Target, a DUF4369 domain-containing protein from Flavobacteriaceae: MKKKLTLIILLFYIVSCKTSKEPVKIKFTNSTQEVILFYSKKMNTVSVISLPFDIEIINSYSEEKAFRNYTYNYGNQLKGNPIQFYLVDNKELIKQSFSEEKYIDSKKTNKYLIKSKHFVDTTKFNRHFFKPYIEKMQSLKQDTLNIGTISQLKAKHKDLLDQLIKNDSVSFLFYDKKTKSGFKKETLAVEY

Starting binder, a 63-residue minibinder: MIKEIIEEFLKVYKEEIKKFPPSDLKKEIFYQLFNEFMDKYVEELDPIEIEKIYNEAYKILFE

Here is the predicted structure of the unmutated complex.
């Protein structure tokens, strides 16, 4: 990257003083998205519950920030379960990929949606909650079922939700020229 | 089907992943490429099958 293009601009901004203590801030916000159950024909039961997480990434810094990598760290699940990651733009969901750099303009906030997939053993875990849904999916021969919003799940089944997300976190790998690797990892514990 | 998926993933991404240092960064890039590649299989495979693919690909790339 050519540093000459930014040198003159930086000279004029030195007097302004930085107002941000951190290059970016990440927080969870209330989601209106739906919780989806997945039925496994192989297991003959519900095997996955998909949870939505709305997040904001806030760039309070005077320069653009960028990241490419995102990771959902499952605290109580098997490694390697993929997530779906979306930019929220005017209520449209724009799927994000690793091959795209994700930019957050100076002094701007971007909204993102993460959909995590949680393996459940319905023979041991919250059987009473899952039983009517399993029966419905079997009767209707449906592989997926929308069981309401995450807000409804939180209101009625908080203990289930807390168990599903226990020790979960999300990580973002931001470009940062001040570090040895050229990157800075930001990690946030998952909450609703 | 699991072996074929592992071979396909590595055929496409093994050399690209080998470009990236340091080791921690390389693992993050592996996870992202794996997640992107496996998106088309998430409704066909259960999480246990996905973990098997993850562990085998990781073993090949990082041993």
């Amino acid at each position: 990257m050519k540093k000459k293009l930014t040198l003159i601009i930086l000279l004029f901004y030195i007097v302004s003083c930085k107002t941000s203590k951190e290059p970016v801030k990440i927080k969870f916000t209330n989601s209106t998205q739906e919780v989806i159950l997945f039925y496994s024909k192989k297991m003959n039961t519900v095997s996955v519950i998909s949870l939505p997480f709305d997040i904001e990434i806030i760039n309070s810094y005077s320069e653009e920030k960028a990241f490419r990598n995102y990771t959902y760290n499952y605290g109580n699940q098997l490694k390697g379960n993929p997530i779906q990651f979306y930019l929220v733009d005017n209520k449209e969901l724009i799927k994000q990929s690793f091959s795209e750099e994700k930019y957050i303009d100076s002094k701007k906030t971007n909204k993102y949606l993460i959909k995590s997939k949680h393996f459940v053993d319905t023979t041991k875990f919250n059987r009473h909650f899952f039983k009517p849904y399993i029966e419905k999916m079997q009767s209707l021969k449906q592989d997926t079922l929308n069981i309401g919003t995450i807000s409804q799940l939180k209101a009625k089944h908080k203990d289930l939700l807390d168990q599903l997300i226990k020790n979960d976190s999300v990580s973002f790998l931001f470009y940062d020229k001040k570090t040895k690797s050229g990157f800075k990892k930001e990690t946030l514990a998952v909450e609703y | 089907m699991i072996k074929e998926i592992i071979e396909e993933f590595l055929k496409v991404y093994k050399e690209e992943i080998k470009k990236f240092p340091p080791s921690d960064l390389k693992k993050e890039i592996f996870y992202q490429l794996f997640n992107e590649f496996m998106d088309k299989y998430v409704e066909e495979l259960d999480p246990i099958e996905i973990e098997k693919i993850y562990n085998e690909a990781y073993k090949i790339l990082f041993e």

The binder's second and third helices lay against target strands and loops, including Asn69 to Thr71, Leu78 to Pro82, Phe98 and Phe119. All structures were model-generated, and their effects on binding were predicted rather than measured.

## Variant 1

The swap was aspartate 24 to glutamate, at a second-helix position without steady target contact. The variant kept its predicted affinity and was not retained. Glu24 could not be placed with confidence, leaving no structural explanation.

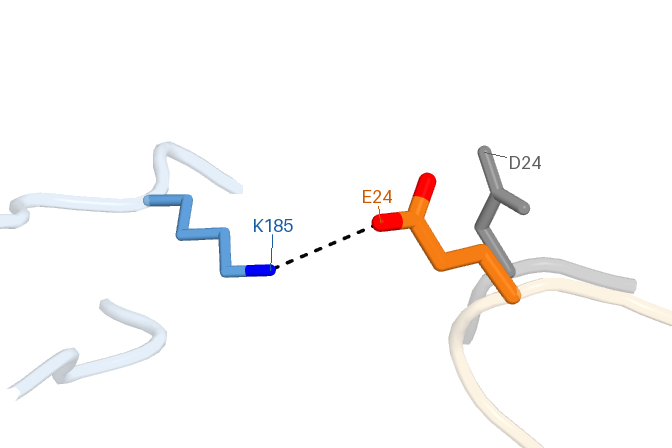
Aspartate 24 to glutamate near target Lys185, with the old side chain gray, the new one orange and target residues blue. Throughout, dashed lines are the polar contacts of just the one model drawn; the description keeps to bonds found in a majority of the models.

## Variant 2

Two third-helix swaps came together: proline 47 to glutamine and isoleucine 48 to tyrosine. The proline had rested on target Phe119, while the isoleucine had no steady partner. As a result, predicted affinity increased greatly, and this became the running best. Gln47 kept the Phe119 contact, and both new residues packed against target Leu78. Covering that hydrophobic side chain probably helped, though neither swap was tested alone.

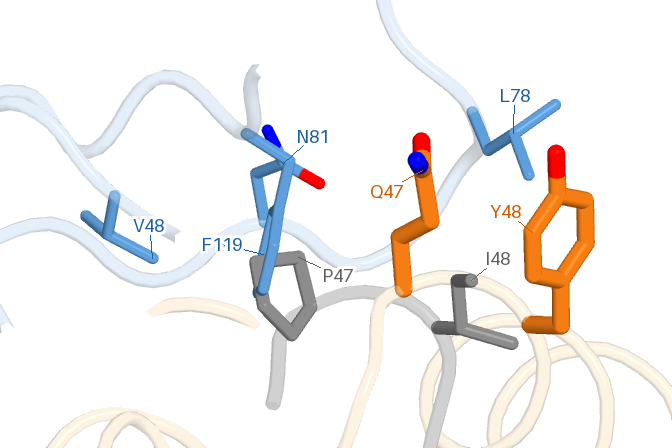
Proline 47 to glutamine and isoleucine 48 to tyrosine, with target Leu78 and Phe119.

## Variant 3

Glutamine 32 to methionine replaced a second-helix residue that hydrogen-bonded to target Asn69 and the Tyr70 backbone and touched Phe98. With this swap, predicted affinity fell, and glutamine stayed. Met32 lay against target Asn69, Tyr70 and Thr71 but lost both bonds and the Phe98 contact, suggesting that packing could not replace the amide's interactions.

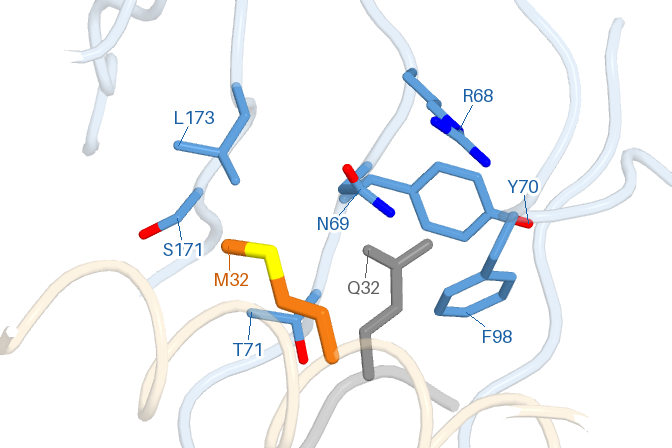
Glutamine 32 to methionine, with target Asn69, Tyr70, Thr71 and Phe98.

## Variant 4

Glutamate 43 to methionine changed a second-helix residue that touched target Phe38 and sat near the like charge of Asp143. The computed verdict was an improved binder, the new running best. Met43 packed against both target residues, probably relieving repulsion while giving the aromatic ring a nonpolar neighbor.

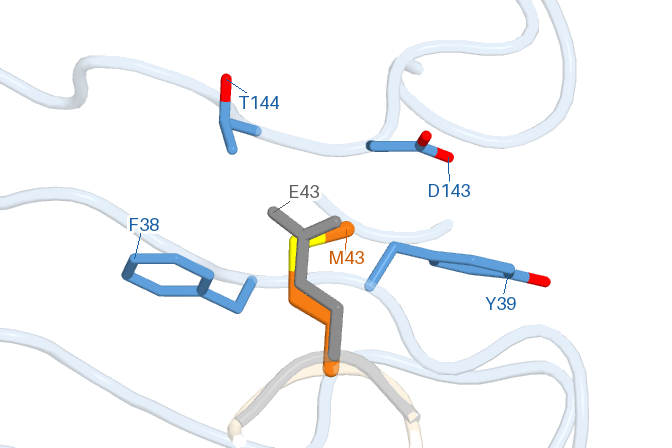
Glutamate 43 to methionine, with target Phe38 and Asp143.

## Variant 5

Asparagine 35 to glutamine lengthened a second-helix side chain that hydrogen-bonded to the backbone of target Asn81. Predicted affinity was higher than that of the running best, and the swap was carried forward. Gln35 kept that bond, added one to the target's Tyr72 backbone and touched Ile83. The extra methylene apparently let the amide bridge two stretches of target chain.

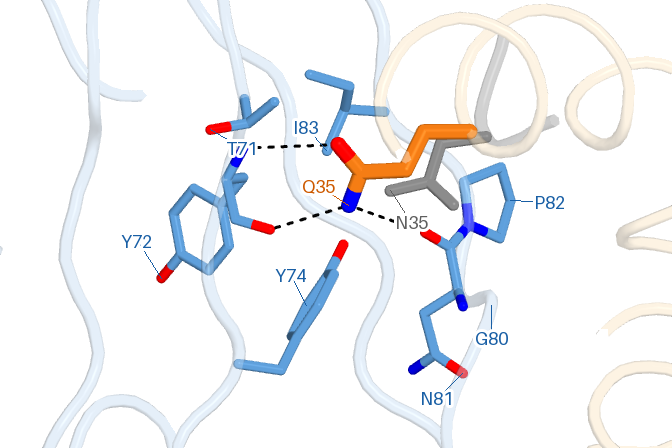
Asparagine 35 to glutamine, with target Tyr72, Asn81 and Ile83.

## Variant 6

Aspartate 24 to glutamate was tried again on the updated binder, where the aspartate still lacked a steady partner. The modelled grip stayed about as it was, and the swap was dropped. Glu24 made no lasting contact either, consistent with a position outside the interface.

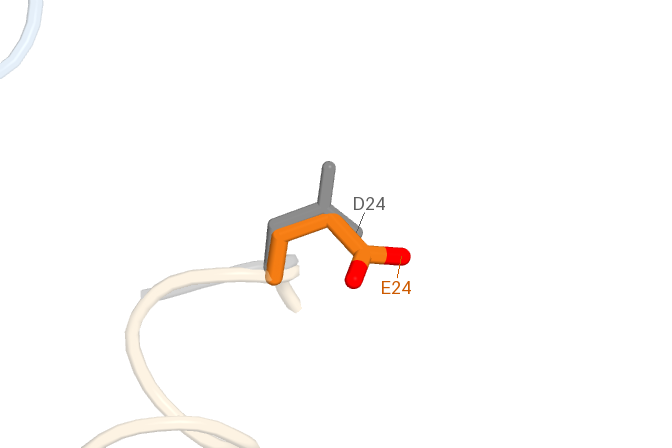
Aspartate 24 to glutamate, with no target residue close enough to draw.

## Variant 7

Glutamate 28 to aspartate was paired with methionine 38 to isoleucine in the second helix. The glutamate had formed a salt bridge with target Lys185; the methionine had only grazed Gly80 and Pro82. The variant gained predicted affinity and became the running best. Asp28 kept the bridge and hydrogen-bonded through its backbone to target Asn69, while Ile38 settled on Pro82. Binder Gln32 also reached the target's Arg68 backbone. Either swap may have seated the helix more closely.

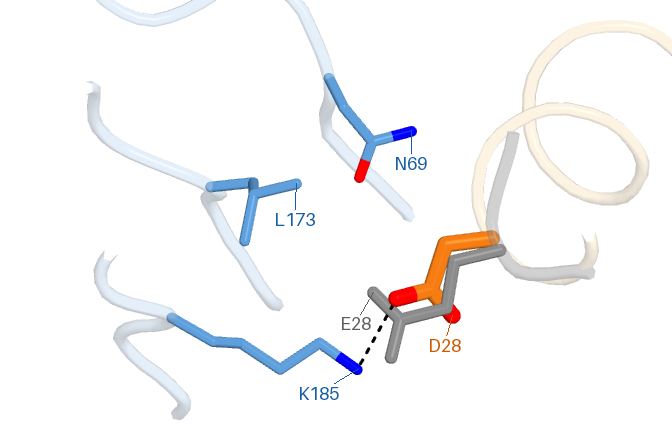
Glutamate 28 to aspartate, with target Asn69 and Lys185.

## Variant 8

Glutamate 36 to phenylalanine replaced a second-helix residue that touched target Ser97 and hydrogen-bonded to Tyr70 and the Phe98 backbone. As a result, predicted affinity decreased, and the swap was discarded. The ring only brushed the target, and binder Gln32 lost its bonds to the target backbone. Removing the carboxylate probably unsettled a shared polar network.

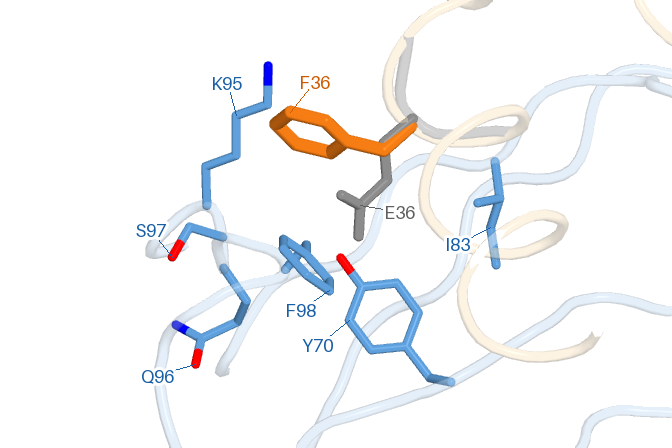
Glutamate 36 to phenylalanine, with target Tyr70, Ser97 and Phe98.

## Variant 9

The swaps were phenylalanine 20 to tyrosine, in a binder loop, and isoleucine 38 to glutamine. The old residues had packed against target Phe98 and Pro82, respectively. With these swaps, predicted affinity fell, and neither was kept. Both replacements made only glancing contact, suggesting that added polarity suited one or both nonpolar patches poorly.

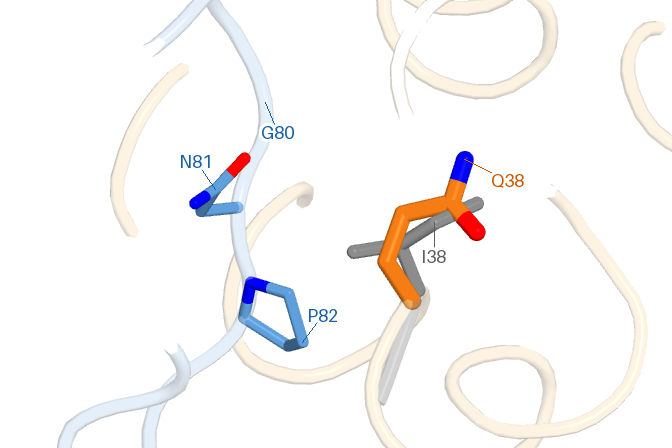
Isoleucine 38 to glutamine, with target Gly80 and Pro82.

## Variant 10

Aspartate 39 to tyrosine, in the second helix, accompanied glutamate 51 to isoleucine, in the third. The aspartate had touched target Pro82, hydrogen-bonded to Gln84 and formed a salt bridge with Lys117. The glutamate had lain on target Leu78 and Lys79, bonding to the latter's backbone. The computed verdict was an impaired binder, which was set aside. Tyr39 kept the Gln84 bond and reached target Phe38 but lost the bridge, while Ile51 touched only Leu78. The ring's bulk or the lost Lys79 bond may have been responsible.

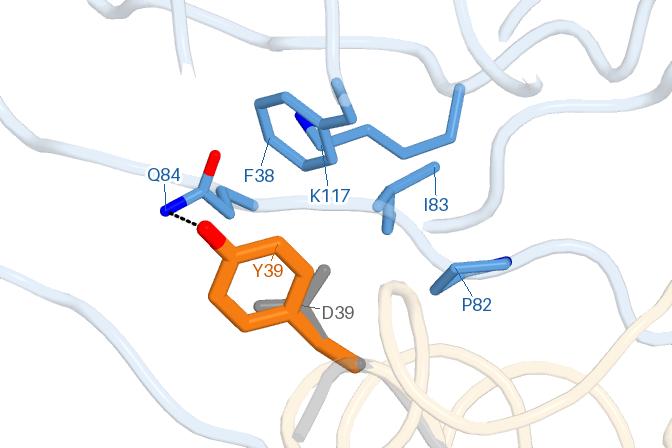
Aspartate 39 to tyrosine, with target Phe38, Pro82, Gln84 and Lys117.

## Variant 11

Phenylalanine 34 to leucine, in the second helix, came with glutamine 47 to aspartate. The phenylalanine had covered target Gly80, and the glutamine had touched Leu78 and Phe119. Predicted affinity was far lower than that of the running best, which stood. Leu34 scarcely reached Gly80, while Asp47 kept both neighbors. Losing a flat ring over glycine, placing a charge against hydrophobic residues, or both could explain the drop.

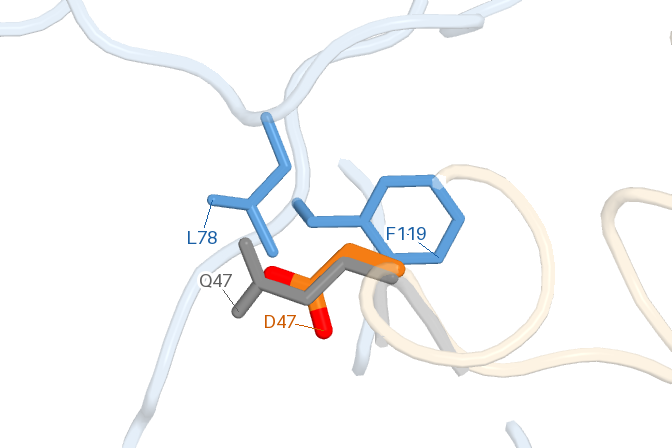
Glutamine 47 to aspartate, with target Leu78 and Phe119.

## Variant 12

Phenylalanine 20 to leucine was combined with glutamine 47 to tyrosine. The former residues had rested on target Phe98 and on Leu78 and Phe119, respectively. The modelled grip loosened, and the pair was dropped. Tyr47 added a contact with target Gln77 and a bond to the Leu78 backbone, but binder Tyr48 left Leu78, and Leu20 had no steady partner. These losses may have outweighed the gains.

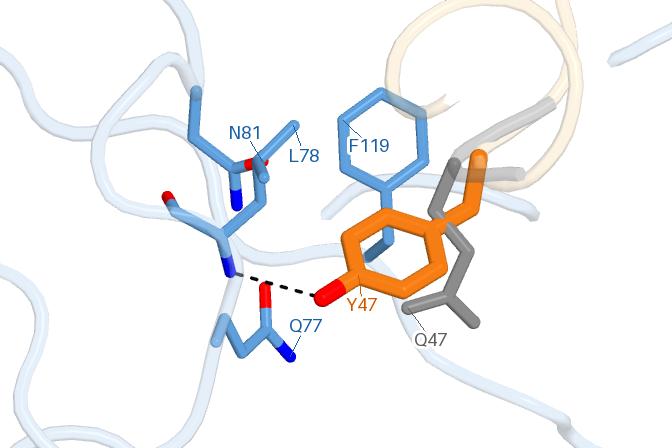
Glutamine 47 to tyrosine, with target Gln77, Leu78 and Phe119.

## Variant 13

The swaps were glutamine 32 to aspartate and phenylalanine 34 to tryptophan. The glutamine had bonded to target Asn69 and the Arg68 and Tyr70 backbones; the phenylalanine had covered Gly80. The variant lost predicted affinity and was not kept. Trp34 stayed on Gly80 and bonded to its backbone. Asp32 bonded to target Asn69 and Thr71 but lost both backbone bonds and the Phe98 contact. Given the earlier methionine result, losing the amide was a plausible, though not isolated, cause.

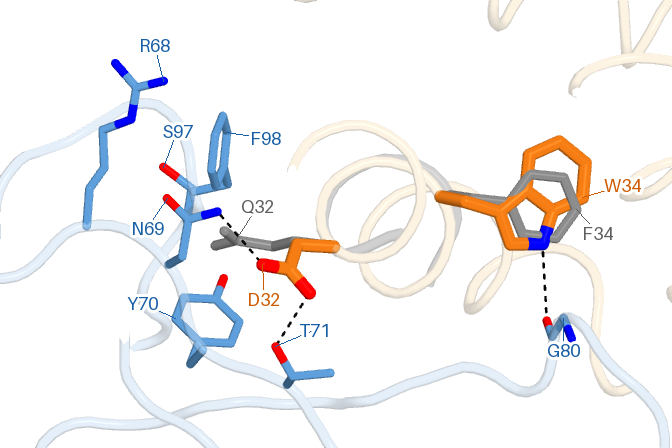
Glutamine 32 to aspartate and phenylalanine 34 to tryptophan, with target Arg68 to Thr71, Gly80 and Phe98.

## Variant 14

Aspartate 39 to leucine replaced the residue that touched target Pro82 and bonded to Gln84 and Lys117. Predicted affinity held, and aspartate stayed. Leu39 packed against Pro82 and Gln84 without either polar bond. The salt bridge thus seemed dispensable, and its loss alone was unlikely to explain variant 10.

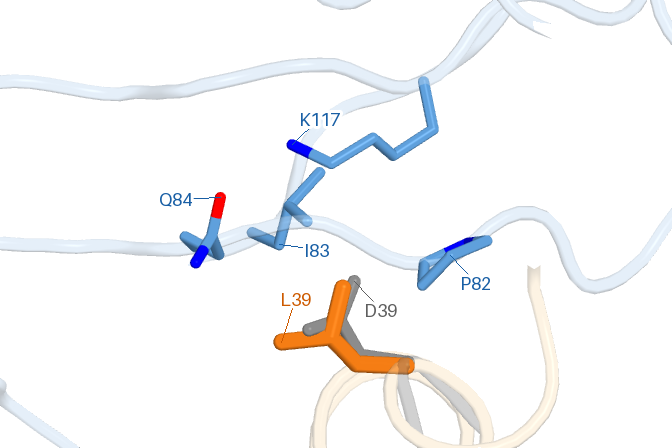
Aspartate 39 to leucine, with target Pro82, Gln84 and Lys117.

## Variant 15

Aspartate 46 to tyrosine altered a binder loop residue that formed a salt bridge with target Lys42. With this swap, predicted affinity stayed about where it was, so the running best stood. Tyr46 lay against target Lys42 and Met43, apparently trading charge pairing for packing of similar value.

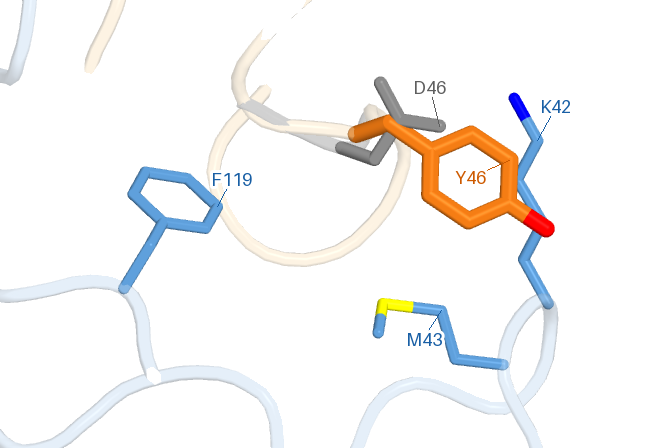
Aspartate 46 to tyrosine, with target Lys42 and Met43.

## Variant 16

Valine 42 to glutamate accompanied methionine 43 to glutamate. The valine had nestled among target Phe38, Val48, Pro82, Lys117 and Phe119; the methionine had touched Phe38 and Asp143. The computed verdict was an impaired binder, and both swaps were discarded. Glu42 formed a salt bridge with Lys117 but left the hydrophobic cluster, while Glu43 again faced Asp143. Lost packing and renewed repulsion probably both contributed.

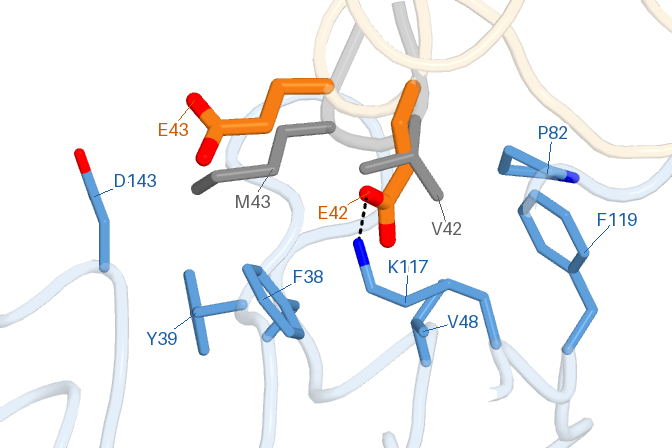
Valine 42 to glutamate and methionine 43 to glutamate, with target Phe38, Val48, Lys117, Phe119 and Asp143.

## Variant 17

Glutamate 16 to methionine, in the first helix, came with glutamate 51 to aspartate. Glu16 had touched target Phe98 and formed a salt bridge with Arg68; Glu51 had lain on Leu78 and bonded to the Lys79 backbone. Predicted affinity was lower than that of the running best, which was retained. Met16 touched target Phe98 and Ser99 without the bridge, and the shorter Asp51 no longer reached Lys79. Either loss could have mattered.

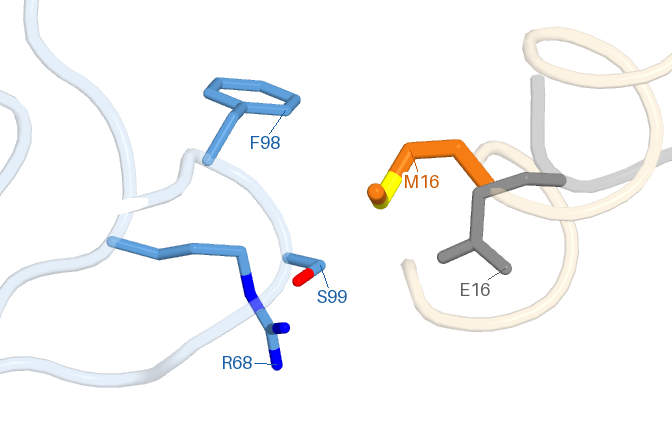
Glutamate 16 to methionine, with target Arg68, Phe98 and Ser99.

## Overall best

Variant 7 was the best design, with a confidently modelled interface and far higher predicted affinity than the start. It carried the new residues Asp28, Gln35, Ile38, Met43, Gln47 and Tyr48.

Final binder: MIKEIIEEFLKVYKEEIKKFPPSDLKKDIFYQLFQEFIDKYVMELDQYEIEKIYNEAYKILFE

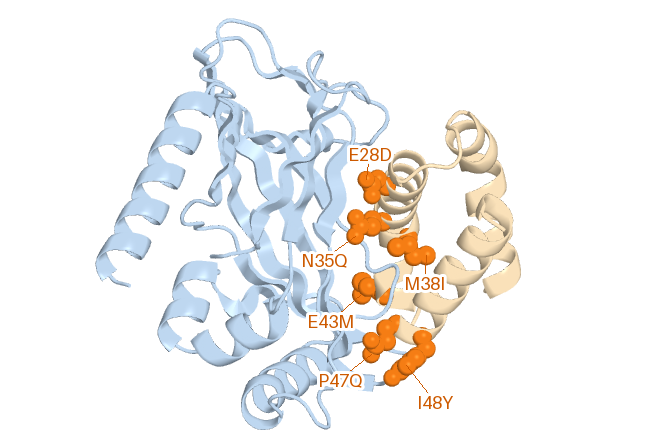
The final complex, with the target pale blue, the binder pale orange and side chains differing from the start as orange spheres.

## Preferences of the target

The predictions favored a second helix anchored by hydrogen bonds to the target backbone, through glutamines at binder positions 32 and 35 and glutamate at 36. They also favored methionine over an acid at 43, beside target Phe38 and Asp143. The largest predicted gain came from Gln47 and Tyr48 together covering target Leu78.

Paired swaps gave less certain support to binder Phe20 on target Phe98, Phe34 over Gly80, Ile38 on Pro82 and Val42 in the hydrophobic cluster. The same caution applied to binder Glu16, Asp28 and Glu51, which reached target Arg68, Lys185 and the Lys79 backbone, respectively.

Binder positions 24, 39 and 46 tolerated glutamate, leucine and tyrosine, respectively. The predictions argued against trading hydrogen-bonding side chains at 32 or 36 for hydrophobic ones, and against acids at 42, 43 or 47, although only position 43 was tested alone.